# Side-chain changes in a minibinder for a bacterial acyl carrier protein

The target was a bacterial acyl carrier protein, and the starting design was a helical minibinder of 77 residues. All structures and binding outcomes here were computed, and none came from an assay.

Target sequence: MSAHTQEQIVKDLGNLLREFNGKEYSGDIGSKTLFFGDLGLVSIDAVILAETLERFYDCGFPFGQFLSEIEREGVRDIELGELAAFLHRHMIRSGVDA

Starting binder: SMEEELEKLIEEHYKVIEEVAKEFNLSEEEKRRLKLAIKIALRAIANQHENGLEVAAREYSLEEYKELLREHYRRLQ

The predicted pose of the binder on its target:
Amino acid sequence: MSAHTQEQIVKDLGNLLREFNGKEYSGDIGSKTLFFGDLGLVSIDAVILAETLERFYDCGFPFGQFLSEIEREGVRDIELGELAAFLHRHMIRSGVDA
Amino acid sequence: SMEEELEKLIEEHYKVIEEVAKEFNLSEEEKRRLKLAIKIALRAIANQHENGLEVAAREYSLEEYKELLREHYRRLQ
Repeated sequence: MSAHTQEQIVKDLGNLLREFNGKEYSGDIGSKTLFFGDLGLVSIDAVILAETLERFYDCGFPFGQFLSEIEREGVRDIELGELAAFLHRHMIRSGVDA
Repeated sequence: SMEEELEKLIEEHYKVIEEVAKEFNLSEEEKRRLKLAIKIALRAIANQHENGLEVAAREYSLEEYKELLREHYRRLQ
């Protein structure tokens, strides 16, 4: 069992994203928080976050696939819970938590 | 149409991405990530506001976008 639960990944995302230069966001950062709409971040921040996550978890992630799925399905924003689920699935597959 | 104008705005940002990718020798996968990210971001903004296309065009100025990309990749050099 991976030591990284989806709930812990959402907490990690919240902590990392508070370091980003977006709108001041007064609400709690959780699974339903929207990357662009709630946090006021810009597109390059999504790429920077991807790079940050690969360093933070010491693991490669297929972020192109994740973003392509969002774009293809017509989803209007990036929910942190969906990003966390994606990260969780790929950490389990790659055995990062060995 | 509004959809046509949004696609035109997206394509303008893709051209900026190609220019920066050439300048910094970015991989095809990195270009793909950038293009997907800007498309999703522009759609998100355009869908959030009644005048969303105007907001998106103002907040994602091509000159500012290009400099943001260049600053990021300069740091990685």

The binder's second helix formed most of the interface. Its Leu36, Ile40, Ala41 and Ala44 covered a largely nonpolar target surface that included Phe36, Leu67 and Ile70, while its Ala37 and Ile38 lay against target Ser43. Binder Lys39 and Arg43 formed salt bridges with target Glu71, and binder Arg33 with target Glu54. From the third helix, Leu69 and His72 reached target Ile44.

Every change below was made on the binder, and each mutant was compared with its parent, the best design up to that point.

## Lys39 to Arg, Ile40 to Met and Tyr60 to Phe

Together, these changes were predicted to weaken binding greatly. The mutant could not be placed reliably on the target, so its contacts are unknown. In the parent, Lys39 paired with target Glu71, Ile40 nestled among target Phe36, Leu67 and Ile70, and Tyr60 hydrogen-bonded to the backbone of target Ser43. Each replacement kept the general character of its residue but altered shape or hydrogen bonding, and none could be blamed alone.

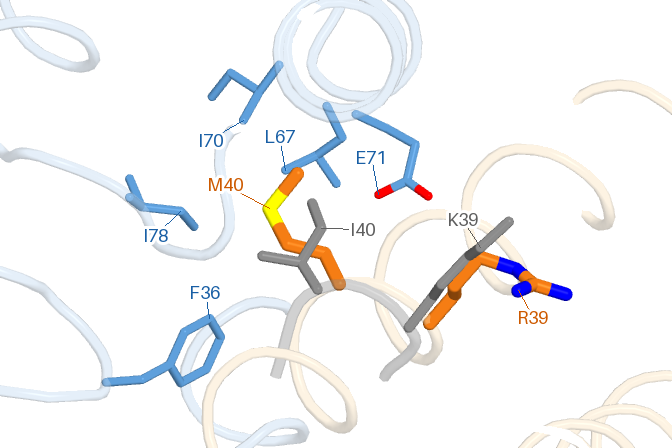
Ile40 to Met and Lys39 to Arg near target Phe36, Leu67, Ile70 and Glu71, with old side chains gray, new ones orange and target residues blue. The close-ups each come from a single predicted structure, whose polar contacts are dashed; only those that persist from model to model count as bonds in the text.

## Leu34 to Asn and Leu68 to Gln

Computed affinity increased relative to the parent. Leu34 had rested on target Val47, whereas Asn34 only grazed that area. On the third helix, Gln68 reached target Ile44, which Leu68 had not steadily touched. Several contacts elsewhere lapsed, so the interface offered no clear explanation for the gain. Both changes were carried forward.

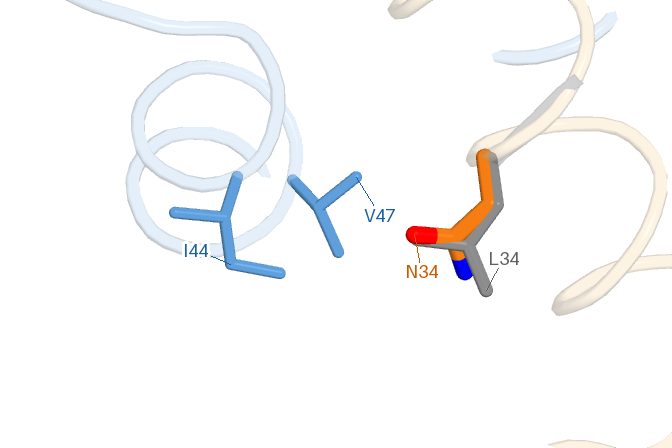
Leu34 to Asn beside target Ile44 and Val47.

## Arg33 to Leu

With Leu33 in place, the binder outperformed its parent in the prediction. Arg33 had touched target Phe63 and formed a salt bridge with target Glu54. Leucine gave up the bridge but met target Val47 and Leu67 as well as Phe63. Covering this hydrophobic patch was probably worth more than the ion pair, for which water competes. The change was kept.

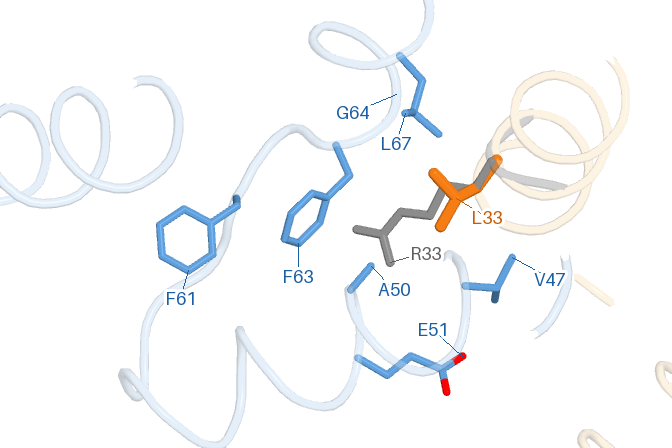
Arg33 to Leu near target Val47, Phe63 and Leu67.

## Ile40 to Trp and His72 to Val

The computed verdict was greatly reduced binding, and no dependable bound arrangement emerged. Tryptophan may have been too large for the site that isoleucine occupied. Valine, meanwhile, could not reproduce the hydrogen bond from His72 to target Glu51. Either could have contributed, and both were discarded.

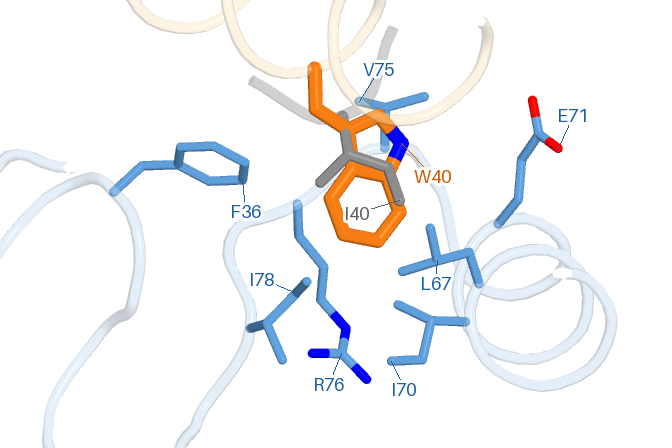
Ile40 to Trp among target Phe36, Leu67, Ile70 and Glu71.

## Ser27 to Thr

For this mutant, predicted binding persisted essentially unchanged. Neither residue at this loop position made lasting contact with the target, so the added methyl group presumably had little to act on. The parent was retained.

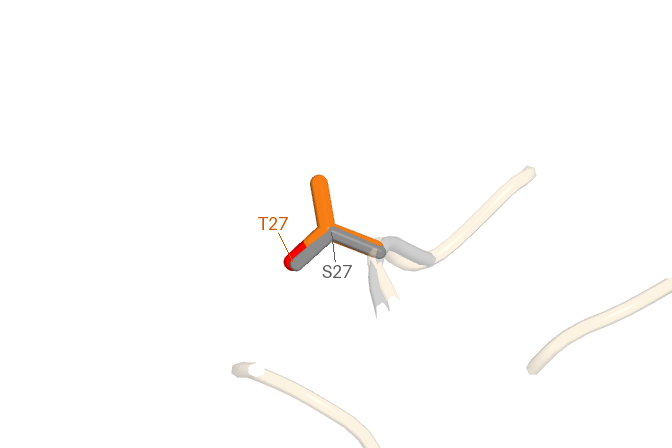
Ser27 to Thr, with no target residue close enough to be drawn.

## Ile38 to Val

The mutant's expected affinity stayed about level with the parent's. Valine lay against target Ser43 as isoleucine had, suggesting that the extra carbon contributed little. Ile38 remained.

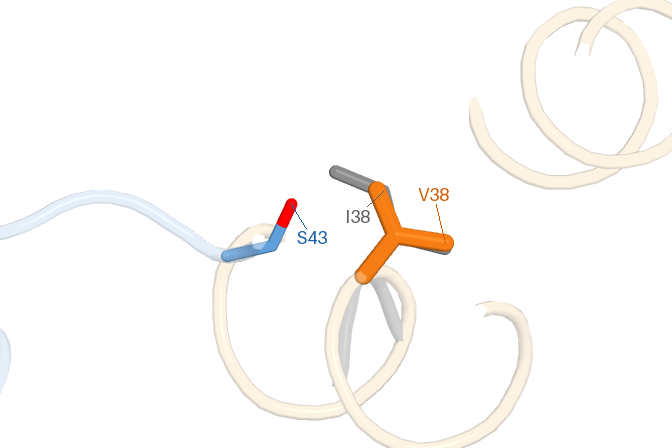
Ile38 to Val beside target Ser43.

## Ala46 to Val, Asn47 to Ala and Leu53 to Ile

This combination was predicted to strengthen binding. Ala47 rested against target Arg76, with which Asn47 had no steady contact in the parent. Positions 46 and 53 stayed off the interface before and after. Binder Glu29 and Gln48 also gained hydrogen bonds to the backbones of target Gly64 and Gly37, respectively. The second helix may have seated better, helped by alanine's preference for helices, but the credit could not be divided. All three changes entered the new parent.

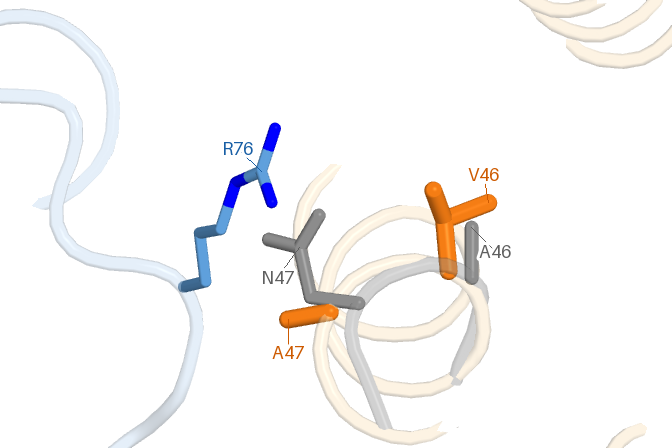
Asn47 to Ala and Ala46 to Val, shown with target Arg76.

## Arg32 to Glu and Glu59 to Lys

Modelled affinity decreased relative to the parent. Arg32 had leaned on target Gly64, and Glu32 lost that contact. Loop residue Glu59 had hydrogen-bonded to both the backbone and the side chain of target Ser43, whereas Lys59 merely brushed target Val42. A carboxylate can accept hydrogen bonds from an amide and a hydroxyl, which lysine's ammonium group cannot do. This was a plausible cause, although the pair alone could not establish it. Neither change was kept.

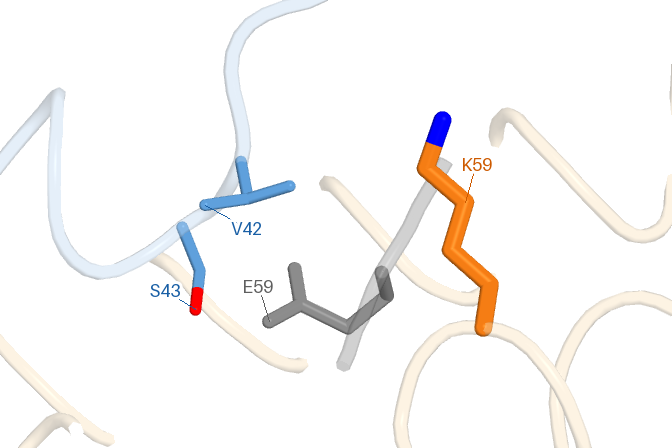
Glu59 to Lys near target Val42 and Ser43.

## Arg32 to Asn

With Asn32 in place, the binder roughly matched its parent in predicted binding. The shorter side chain left target Gly64 and only skimmed target Ser68, and binder Glu29 lost its hydrogen bond to that glycine. These contacts appeared dispensable. The parent stood.

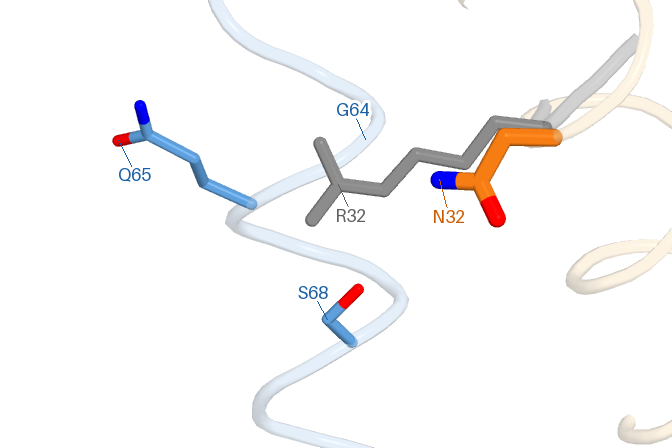
Arg32 to Asn near target Gly64, Gln65 and Ser68.

## Arg32 to Glu and Arg43 to Lys

The modelled verdict was essentially unchanged binding. Glu32 made only a glancing contact with target Ser68. Lys43 preserved the salt bridge to target Glu71 and also touched target Arg76, suggesting that either positive side chain could serve here. The pair was not adopted.

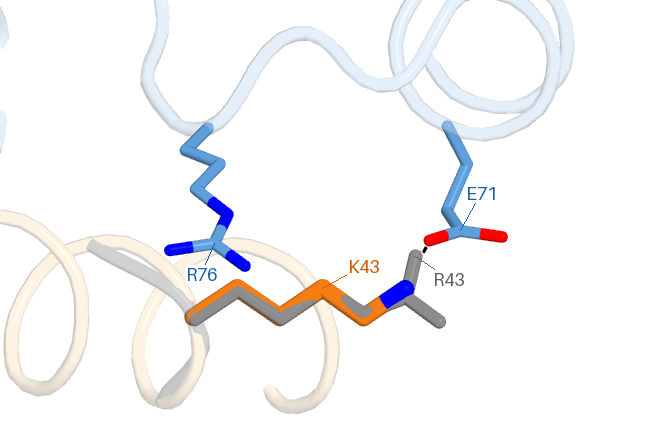
Arg43 to Lys with target Glu71 and Arg76.

## Ala37 to Ser, Ile38 to Phe and Ile40 to Asp

For this mutant, predicted binding deteriorated sharply. Asp40 scarcely reached target Phe36, Leu67 and Ile70, against which isoleucine had fitted. Ser37 sat more loosely than alanine, while Phe38 still met target Ser43 and added a backbone hydrogen bond to it. Placing a carboxylate on a hydrophobic surface, close to target Glu71, was the likeliest cost, though it was not tested alone. The mutant was dropped.

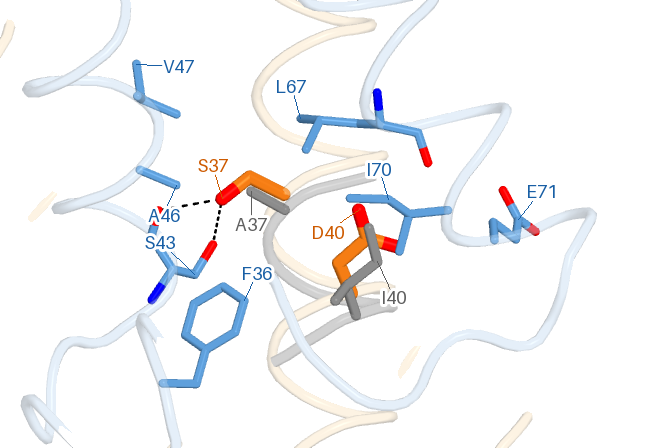
Ile40 to Asp and Ala37 to Ser near target Phe36, Ser43, Leu67 and Ile70.

## Gln48 to Val, Ala57 to Arg and His72 to Arg

Expected affinity sank far below the parent's. Val48 lost the glutamine's hydrogen bond to target Gly37. Arg57 lost both the packing and the backbone-to-backbone hydrogen bond that Ala57 had made with target Phe36. Arg72, by contrast, stayed on target Ile44 and Ile48 and formed a salt bridge with target Glu51. The losses around target Phe36 and Gly37 probably outweighed that ion pair, and the parent was retained.

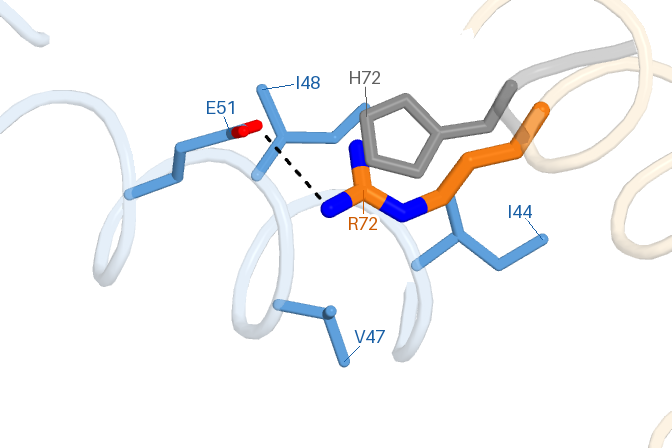
His72 to Arg beside target Ile44, Ile48 and Glu51.

## Ala37 to His and Glu50 to Gln

These changes were predicted to weaken binding severely. His37 extended beyond target Ser43 to Ala46, Val47 and Leu67, but binder Leu33 lost its hold on the last two. Neutral Gln50 gave up the salt bridge that Glu50 had made with target Arg76. Crowding by the histidine ring, the missing charge, or both could have been responsible. Neither change was kept.

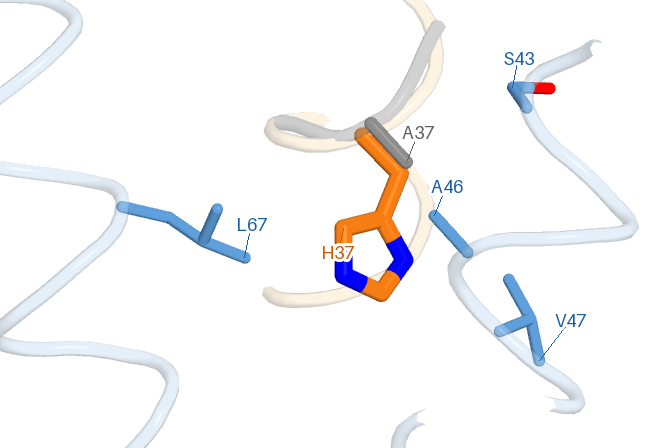
Ala37 to His near target Ser43, Ala46, Val47 and Leu67.

## Arg32 to Glu

Computed affinity was about the same as the parent's. Glu32 had no lasting target contact, yet the charge reversal carried no evident cost. This pointed to Glu59 to Lys as the damaging change in the earlier pair. Arg32 stayed.

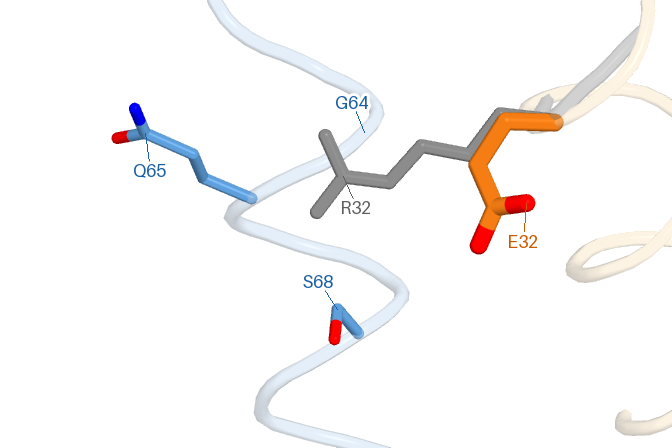
Arg32 to Glu near target Gly64, Gln65 and Ser68.

## Leu36 to Asn and Glu59 to His

With these changes, the binder underperformed its parent in the prediction. Leu36 had spanned target Gly64, Leu67, Ser68 and Glu71. Asn36 still touched Leu67 and formed hydrogen bonds to the Gly64 backbone and to Ser68. His59 rested on target Val42 without the glutamate's bonds to target Ser43. That loss echoed the Lys59 mutant, although reduced hydrophobic coverage at position 36 may also have mattered. Both changes were discarded.

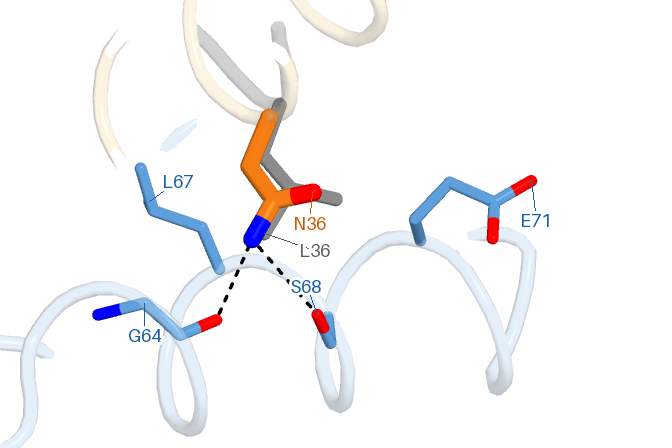
Leu36 to Asn near target Gly64, Leu67, Ser68 and Glu71.

## Ala56 to Gln and His72 to Trp

The predicted verdict was little change in binding. Gln56, like alanine, only grazed the target around Phe36 and Gly37. Trp72 still covered target Ile44, Ile48 and Glu51 but lacked histidine's hydrogen bond to the glutamate. Either that bond mattered little or the larger ring compensated for it. The parent was retained.

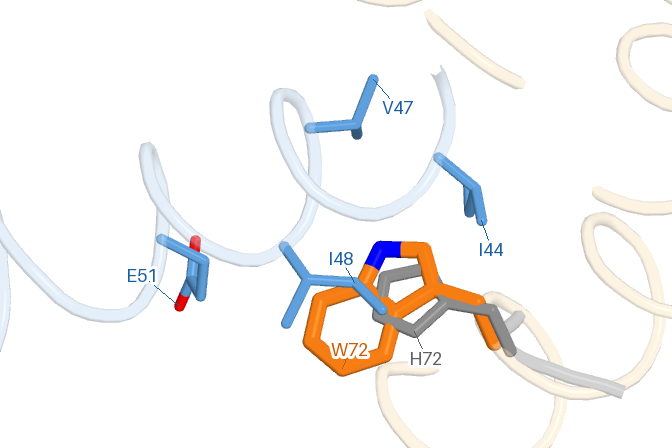
His72 to Trp beside target Ile44, Ile48 and Glu51.

## The final design

The best design carried Arg33 to Leu, Leu34 to Asn, Ala46 to Val, Asn47 to Ala, Leu53 to Ile and Leu68 to Gln. It was predicted to bind far better than the starting design, with a confidently modelled interface.

Final binder: SMEEELEKLIEEHYKVIEEVAKEFNLSEEEKRLNKLAIKIALRAIVAQHENGIEVAAREYSLEEYKEQLREHYRRLQ

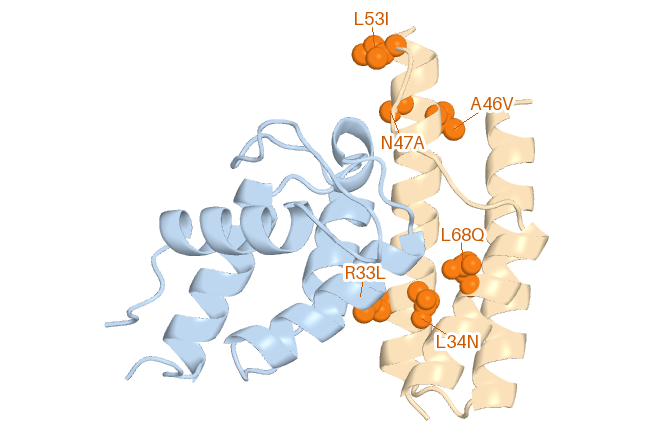
The final complex, with the target pale blue, the binder pale orange and side chains that differ from the start as orange spheres.

## What the target wants from a binder

The predictions favored a nonpolar face on the binder's second helix, with Leu33, Leu36 and Ile40 covering target Val47, Phe63, Leu67, Ile70 and Phe36. Leucine at position 33 was the only improvement traced to a single change. Small alanines at binder positions 37, 41, 44 and 57 lay close against target Ser43 or Phe36.

Around this core, the favored design had positive residues at 39 and 43 for target Glu71, Glu50 for target Arg76, Gln48 for the backbone of target Gly37, and Glu59 to accept hydrogen bonds from target Ser43. A ring at position 72, histidine or tryptophan, suited target Ile44 and Ile48. Binder positions 27, 32 and 38 tolerated the single changes tried.

The predictions argued against replacing Ile40 or Glu59, enlarging Ala37 or Ala57, and giving up the polar contacts of Gln48 and Glu50. These cautions all came from mutants with several changes, so they are inferences about the individual positions.